The target is an HTH cro/C1-type domain-containing protein from Sphingobium, and the sequence used may be just one domain of it.

Target sequence: MAAPISTDERSEHFAFCVQLFGGTTAFSRRLGIDERAIRRFINGERPISDGLLEDTAKALRLLIAEATTAEAQIAASLRAGSPFIE

The site was a mostly helical surface, running from His13, Phe16 and Leu20 across to a long stretch between Leu53 and Leu78. Much of it was nonpolar, with charged residues such as Arg10, Glu66 and Glu71 alongside.

The starting design was a 67-residue, three-helix minibinder: PSIAERAIEVAPRLADAIDRLISSSSDDDDDDDDDDSTTIGIYASFARKVLKNPEKLVRFLRSVEGS

Co-folded model of the target and the binder:
Amino acid sequence: MAAPISTDERSEHFAFCVQLFGGTTAFSRRLGIDERAIRRFINGERPISDGLLEDTAKALRLLIAEATTAEAQIAASLRAGSPFIE
Amino acid sequence: PSIAERAIEVAPRLADAIDRLISSSSDDDDDDDDDDSTTIGIYASFARKVLKNPEKLVRFLRSVEGS
């Protein structure tokens, strides 16, 4: 049913992932990839390898785990400092 | 449930939690509206982007697992 990701679709998904990390700078820091190269991947000027997508997915899974932990910590902190407590 | 589904599930709670945290904290003189490189900024951007387009997240992660 779902087709493999095409070359054009790779660029769109890569750009989406870059946005998930908070932009080119944040993505660059997390994956160790130069910002100019990131822009070229997004623009389709440079092909996106399977290895890059796999590295991106690995980092994204870590980000999701971090976000889940952060939500729990913030929620717990908000409960402790609830405005219902005088 | 897949990792993508977990992210979609937590995103609204994370966005709400951050929004409430920022609203209750009114002491900062300046908005760190930096390029979202801070820890909280990263999570806020993440949650918003997931909520805006959860289908893309699912599609990407499934495609990487299938290839």
């Amino acid at each position: 049913m779902a087709a493999p990701i095409s070359t054009d679709e790779r660029s769109e998904h890569f750009a989406f992932c870059v946005q998930l990390f908070g932009g080119t700078t944040a993505f660059s820091r997390r994956l160790g990839i130069d910002e100019r190269a990131i822009r070229r991947f997004i623009n389709g000027e440079r092909p996106i390898s399977d290895g890059l997508l796999e590295d991106t997915a690995k980092a994204l899974r870590l980000l999701i785990a971090e976000a889940t932990t952060a939500e729990a910590q913030i929620a717990a902190s908000l409960r402790a400092g609830s405005p219902f407590i005088e | 449930p897949s990792i993508a589904e977990r992210a979609i599930e937590v995103a609204p709670r994370l966005a709400d939690a951050i929004d409430r945290l920022i609203s209750s904290s009114s002491d900062d003189d300046d908005d760190d509206d930096d390029d979202d490189s801070t820890t909280i900024g990263i999570y806020a951007s993440f949650a918003r982007k997931v909520l805006k387009n959860p289908e893309k997240l699912v599609r990407f992660l499934r495609s990487v697992e299938g290839s």

Structures and effects alike were computed rather than measured, with each outcome resting on a prediction model's score for the interface. Every candidate was made by substitution in the binder and compared with the current lead, the best design up to that point.

The first candidate carried Ser63Tyr in helix 3 and was predicted to bind better than the starting design. The serine had touched only the target's Ile5. Tyrosine instead lay against Arg10, His13 and Leu53 and formed a hydrogen bond to Arg10. The larger ring probably covered a patch that serine was too short to reach. This candidate became the current lead.

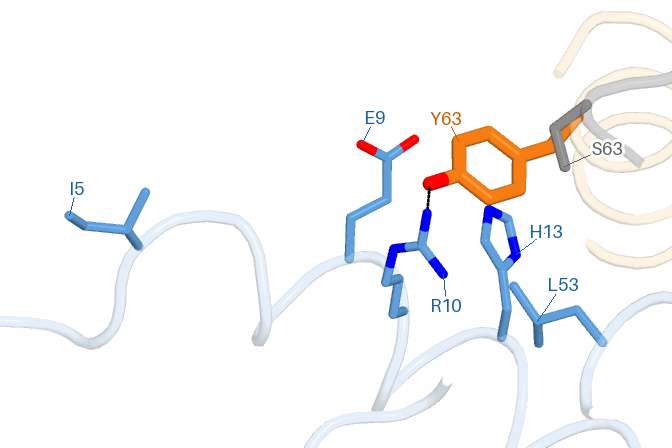
Ser63Tyr, with the old side chain in gray, the new one in orange and target residues including Ile5, Arg10, His13 and Leu53 in blue. Dashes in these pictures mark polar contacts in a single prediction; only those that persist from model to model count as bonds in the text.

With Lys56Val and Arg59Tyr, both in helix 3, predicted affinity decreased. Valine kept the lysine's contact with target Phe16 and added His13, while tyrosine rested on His13 where arginine had only grazed it and Glu9. Nearby, binder Leu57 shifted from target Phe16 to Leu60, and binder Tyr63 lost its packing against target Arg10. Those shifts or the removal of two positive charges may have been costly, but neither substitution was tested alone. Both were dropped.

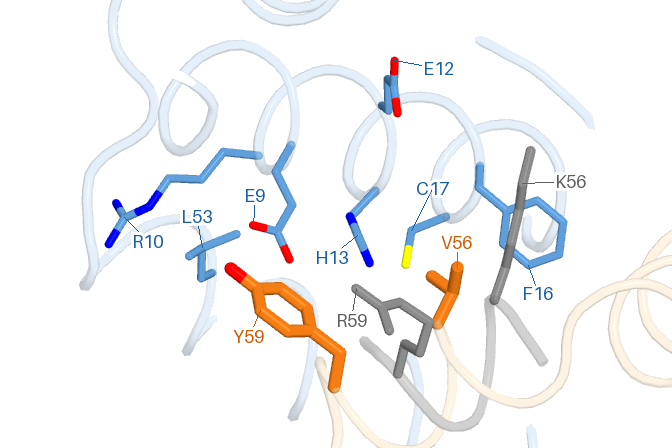
Lys56Val and Arg59Tyr near target residues including Glu9, His13 and Phe16.

Leu21Tyr, in helix 1, was about level with the current lead by the score. Leucine had touched the target's Ile74, and tyrosine reached both Ile74 and Leu78. Extra coverage at this end of the site apparently added little, and the leucine stayed.

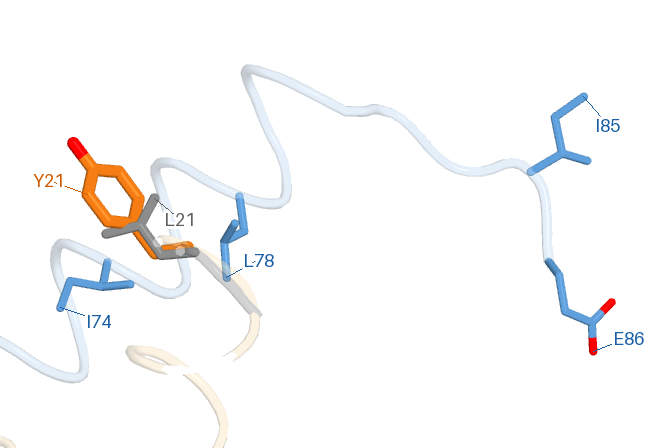
Leu21Tyr with the target's Ile74, Leu78, Ile85 and Glu86.

Leu57Tyr and Val64Ala, made together in helix 3, gave a candidate predicted to bind far worse. Tyrosine extended the leucine's contact with target Phe16 to Leu20 and Leu60. Valine had met the target's Leu53, Glu54 and Ala57, of which alanine kept only Leu53, and binder Phe60 also lost touch with Ala57. A bulky ring with a polar hydroxyl may have fitted poorly among the leucines, or alanine may have left a gap. The pairing could not separate these explanations, and the lead was unchanged.

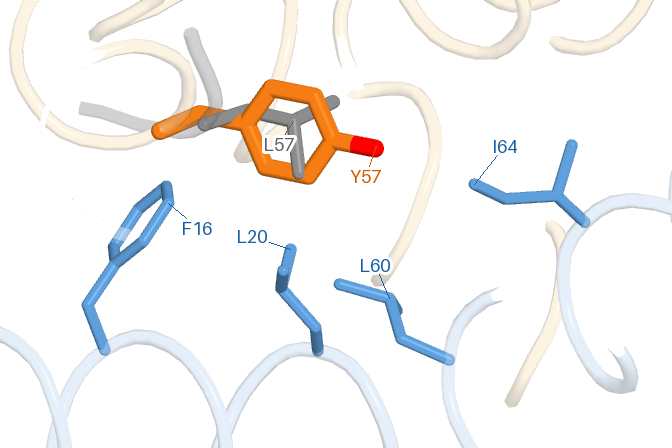
Leu57Tyr among the target's Phe16, Leu20, Leu60 and Ile64.

Next came Leu14Met in helix 1, and predicted affinity decreased sharply. Leucine had sat against the target's Ala67 and Glu71. Methionine kept both and added Ala70, while binder Arg20 and Tyr63 gained contacts with target Leu78 and Pro4, respectively. These contacts did not explain the loss. Possibly the branched leucine fitted this spot better than a longer, more flexible chain. Leucine was retained.

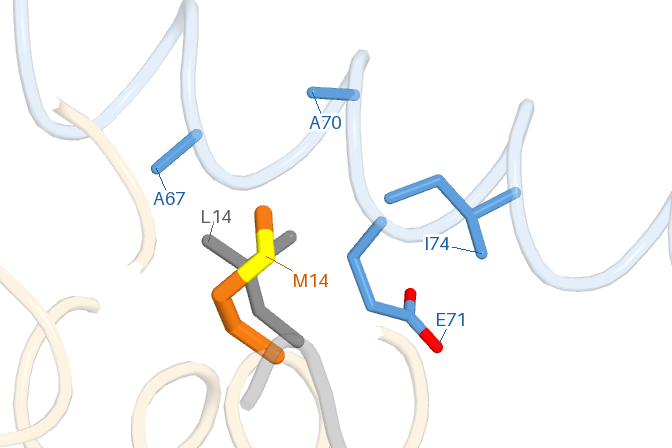
Leu14Met beside the target's Ala67, Ala70, Glu71 and Ile74.

Ala17Val, one turn along helix 1, left predicted affinity about the same. Alanine had touched only target Ile74, whereas valine also met Glu71, Ala75 and Leu78, and binder Arg20 picked up Leu78 too. There seemed to be room for valine, though its weaker preference for helices may have offset the added packing. It was not carried forward.

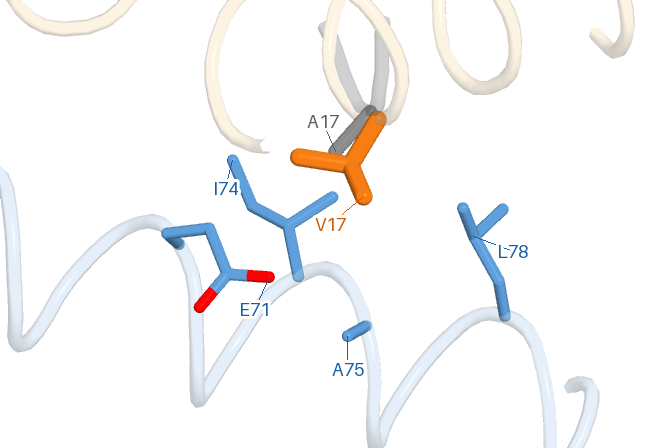
Ala17Val with the target's Glu71, Ile74, Ala75 and Leu78.

The Phe46Tyr candidate, altered in helix 2, was predicted to bind about as well as the current lead. The ring still lay on the target's Leu20, Leu63 and Ala67 but no longer on Ile64. Binder Tyr43 lost its hydrogen bond to target Glu66, and binder Tyr63 its packing against target Arg10. Keeping an aromatic ring on this nonpolar patch was apparently enough, and the lead kept its phenylalanine.

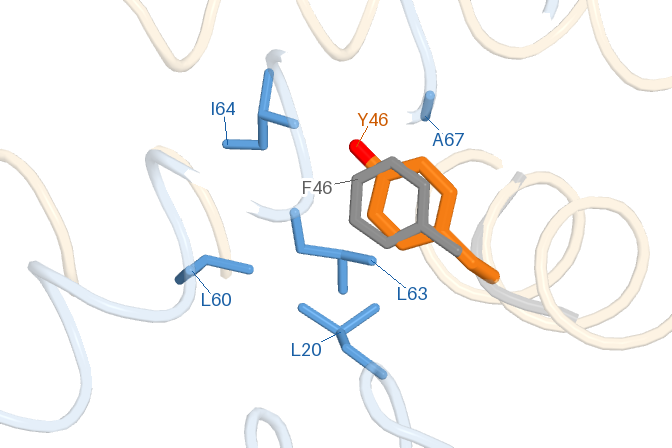
Phe46Tyr among the target's Leu20, Leu60, Leu63, Ile64 and Ala67.

A candidate combining Ser26Arg, in the loop after helix 1, with Lys49Val, in helix 2, was superior by the score. Position 26 had no steady target contact before or after. At position 49, lysine had touched the target's Gln19 and Leu20, and valine added Phe16. A compact nonpolar side chain plausibly suited that surface, although the arginine could have helped indirectly, for instance by tempering the charge of the aspartate-rich loop. Neither was isolated, and both joined Tyr63 in the current lead.

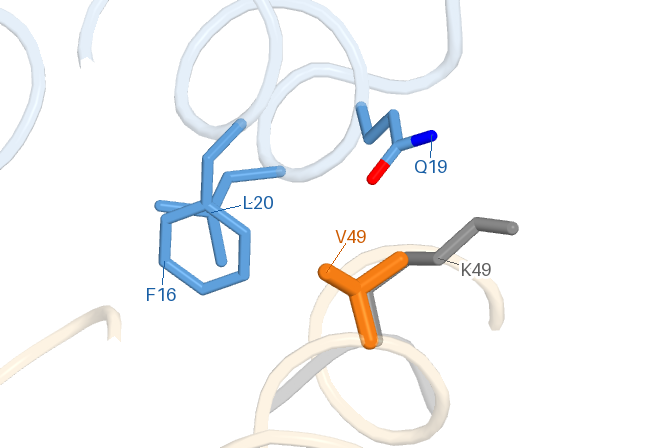
Lys49Val beside the target's Phe16, Gln19 and Leu20.

Leu21Tyr was then tried on this new background, with essentially no change in predicted affinity. This time tyrosine touched only target Ile74, just as leucine did. The larger ring had now shown no advantage in two settings and was again left out.

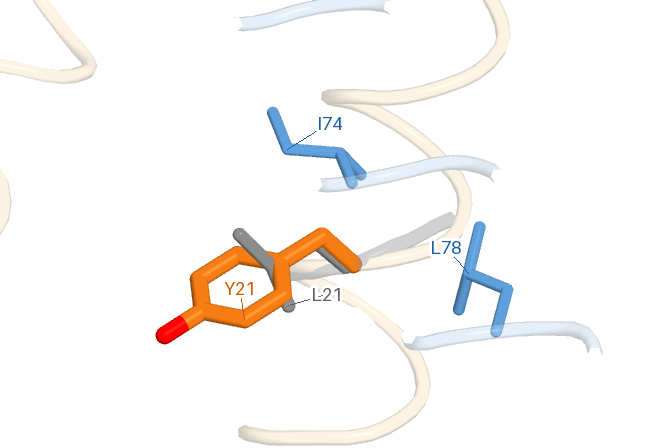
Leu21Tyr next to the target's Ile74 and Leu78.

Asp33Ser, in the acidic loop, was neither superior nor inferior by the score. Neither side chain made steady contact with the target. A salt bridge appeared elsewhere, between binder Arg59 and target Glu9, without evident benefit, and the aspartate remained.

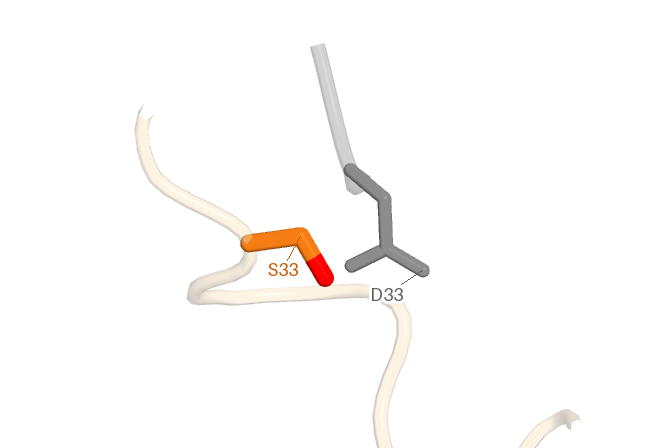
Asp33Ser, with the old binder laid onto the new pose and no target residue close enough to be drawn.

After Ser24Ala, near the end of helix 1, predicted affinity held about steady. Serine had only brushed target Leu78, and alanine had no consistent partner, while binder Leu61 lost its contact with target Leu60. Position 24 was probably too peripheral for this small change to matter, and the lead stayed as it was.

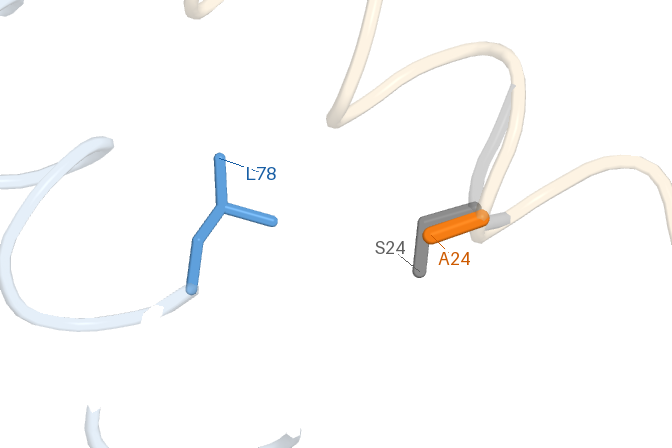
Ser24Ala shown with the target's Leu78.

The candidate with Val49Glu in helix 2 and Phe60Leu in helix 3 was predicted to bind worse. Glutamate kept the target's Gln19 and Leu20 but lost Phe16. The binder's phenylalanine had spanned target His13, Cys17, Thr56, Ala57 and Leu60, and leucine fell short of Thr56 and Ala57. Either a charge beside a nonpolar patch or the loss of a ring bridging two target helices could have been responsible. Neither substitution was kept.

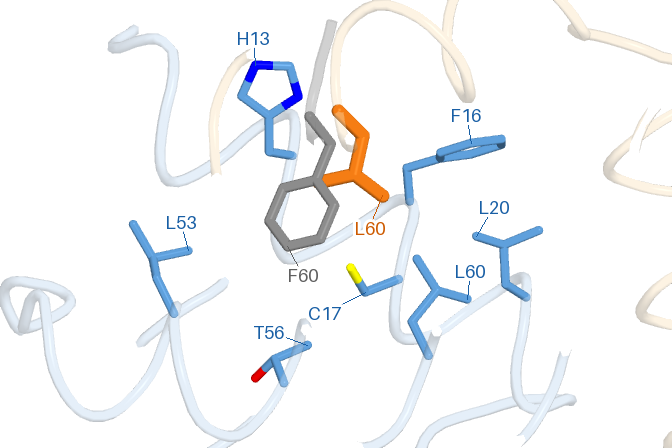
Phe60Leu among target residues including His13, Cys17, Thr56 and Leu60.

Ala17Leu together with Leu21Pro, both in helix 1, was inferior by the score. Leucine at position 17 added target Glu71 and Ala75 to the existing Ile74 contact, but proline at 21 lost Ile74 and found no steady replacement. Binder Asn53 also came away from target Phe16. Proline lacks the backbone hydrogen that a helix uses for hydrogen bonding, making it the likelier culprit, though the pair did not prove that. Both were discarded.

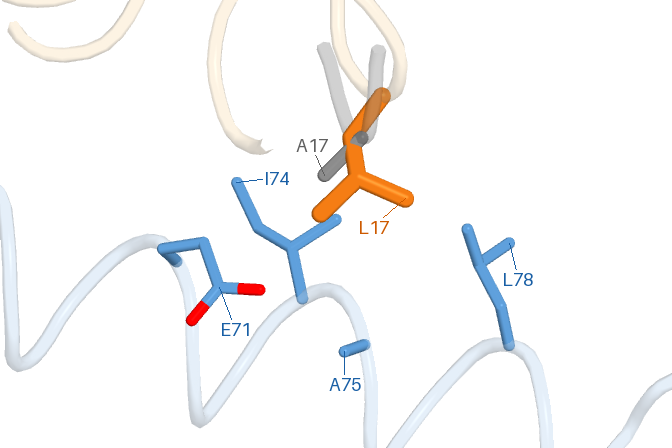
Ala17Leu with the target's Glu71, Ile74, Ala75 and Leu78.

When Tyr43Leu in helix 2 was combined with Tyr63Ser in helix 3, predicted affinity decreased. Binder Tyr43 had covered the target's Leu63, Glu66, Ala67 and Ala70 and hydrogen-bonded to Glu66, whereas leucine reached only Ala67. Serine at binder position 63 gave up the hydrogen bond to target Arg10 and the packing against Leu53, and scarcely reached His13. Losing two broad rings likely thinned the interface, but the share due to each was unresolved. The lead kept both tyrosines.

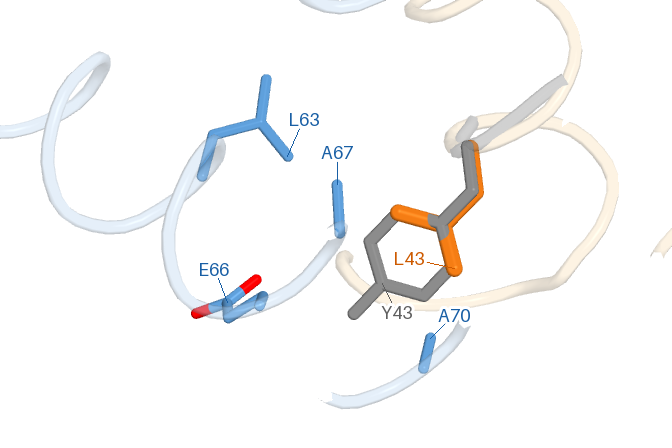
Tyr43Leu beside the target's Leu63, Glu66, Ala67 and Ala70.

Phe60Leu paired with Val64Ala, both in helix 3, was predicted to bind worse than the current lead. Leucine again missed the target's Thr56 and Ala57. Valine had rested on target Glu54 and Ala57, while alanine only skimmed Ala57 and Arg61. Both substitutions withdrew bulk from around the target's small Ala57, suggesting that this area needed filling from the binder's side. The pair was set aside.

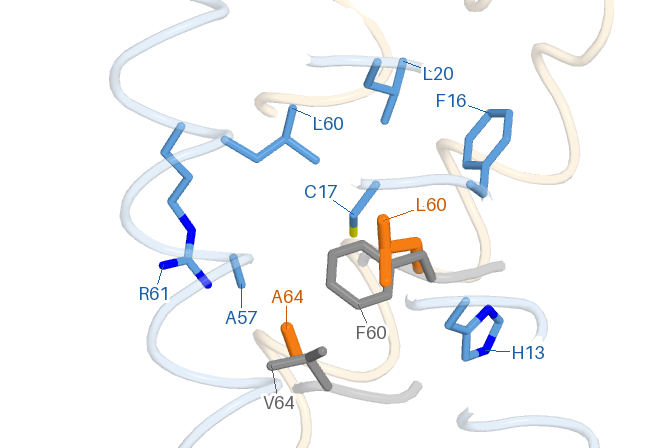
Phe60Leu and Val64Ala near target residues including His13, Cys17, Ala57, Leu60 and Arg61.

Leu14Trp with Arg20Gln, in helix 1, was far inferior by the score. Tryptophan kept the target's Ala67 and Glu71, added Ala70 and Ile74, and hydrogen-bonded to the backbone of Ala67. Glutamine touched target Leu78 as arginine had. The contacts again offered no explanation. Arg20Gln could have contributed, but the earlier methionine result suggested that position 14 depended on leucine's particular shape. Neither substitution was adopted.

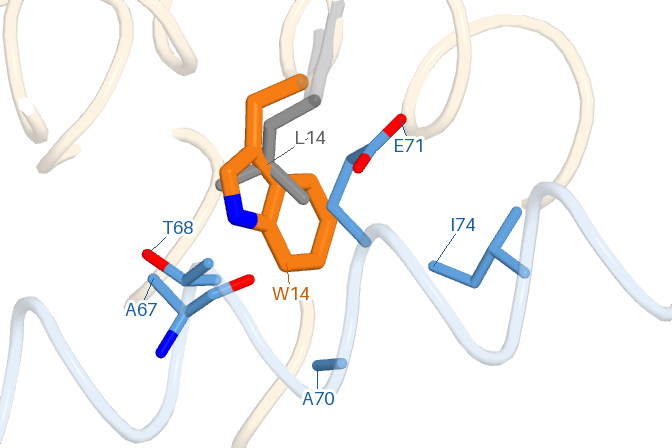
Leu14Trp with the target's Ala67, Thr68, Ala70, Glu71 and Ile74.

Tyr63Phe, in helix 3, was predicted to bind about equally well. Without the hydroxyl, the hydrogen bond to target Arg10 disappeared, but the ring lay against Arg10, His13 and Leu53. Binder Leu61 also lost contact with target Leu60. The result implied that the ring supplied most of the benefit here and that the hydrogen bond was dispensable. Tyrosine stayed in the current lead.

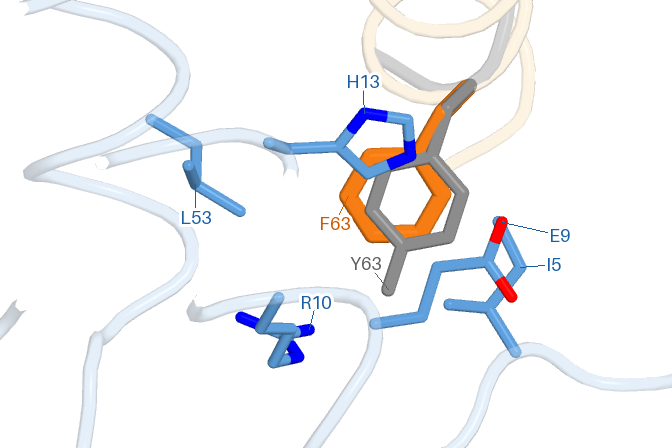
Tyr63Phe near the target's Ile5, Glu9, Arg10, His13 and Leu53.

With Tyr63Ser alone, predicted affinity decreased. Serine returned to the target's Ile5 and gave up the tyrosine's contacts with Arg10, His13 and Leu53. This mirrored the first candidate and, alongside the phenylalanine result, supported aromatic packing as the useful feature at this position. The reversion was not kept.

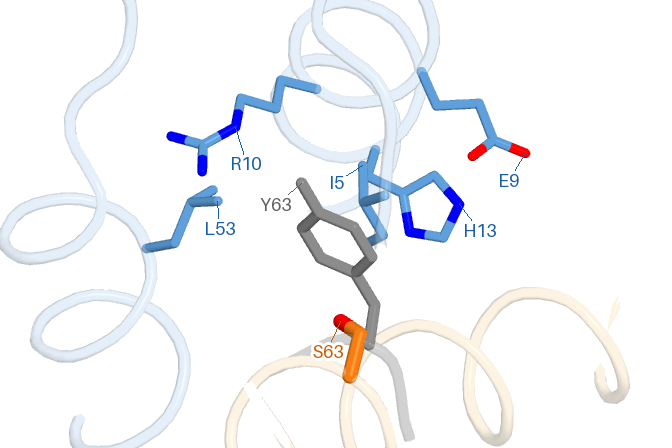
Tyr63Ser near the target's Ile5, Glu9, Arg10, His13 and Leu53.

The best design overall was the eighth candidate, which carried Ser26Arg, Lys49Val and Ser63Tyr. It was predicted to bind better than the starting design, and its interface was modelled with confidence.

Final sequence: PSIAERAIEVAPRLADAIDRLISSSRDDDDDDDDDDSTTIGIYASFARVVLKNPEKLVRFLRYVEGS

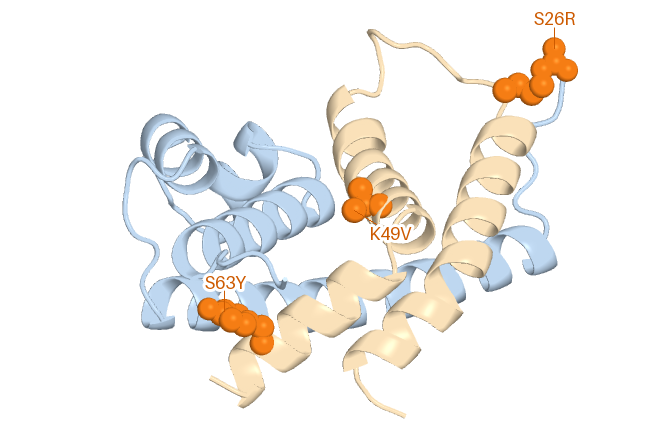
The whole final complex, with the target in pale blue, the binder in pale orange and the side chains from Ser26Arg, Lys49Val and Ser63Tyr as orange spheres.

Taken together, the predictions favored a binder that laid well-fitted nonpolar and aromatic side chains across the target's helices. The clearest preferences were an aromatic ring at binder position 63, either tyrosine or phenylalanine, against target Arg10, His13 and Leu53, and leucine at binder position 14, against target Ala67 and Glu71. Evidence from paired substitutions, and therefore less certain, favored keeping the binder's Phe60 and Val64 around target Ala57, its Val49 and Leu57 by target Phe16, and its Tyr43 over target Glu66 and Ala67. Binder position 46 accepted either phenylalanine or tyrosine, while the single changes at 17, 21, 24 and 33 made little difference.

The predictions argued against methionine at binder position 14 and serine at 63. More tentatively, they disfavored tryptophan at 14, smaller side chains at 43, 60 and 64, glutamate at 49, tyrosine at 57, proline within helix 1, and replacing Lys56 and Arg59 together. Touching more of the target was not enough, since several candidates gained contacts and were predicted to bind no better, or far worse.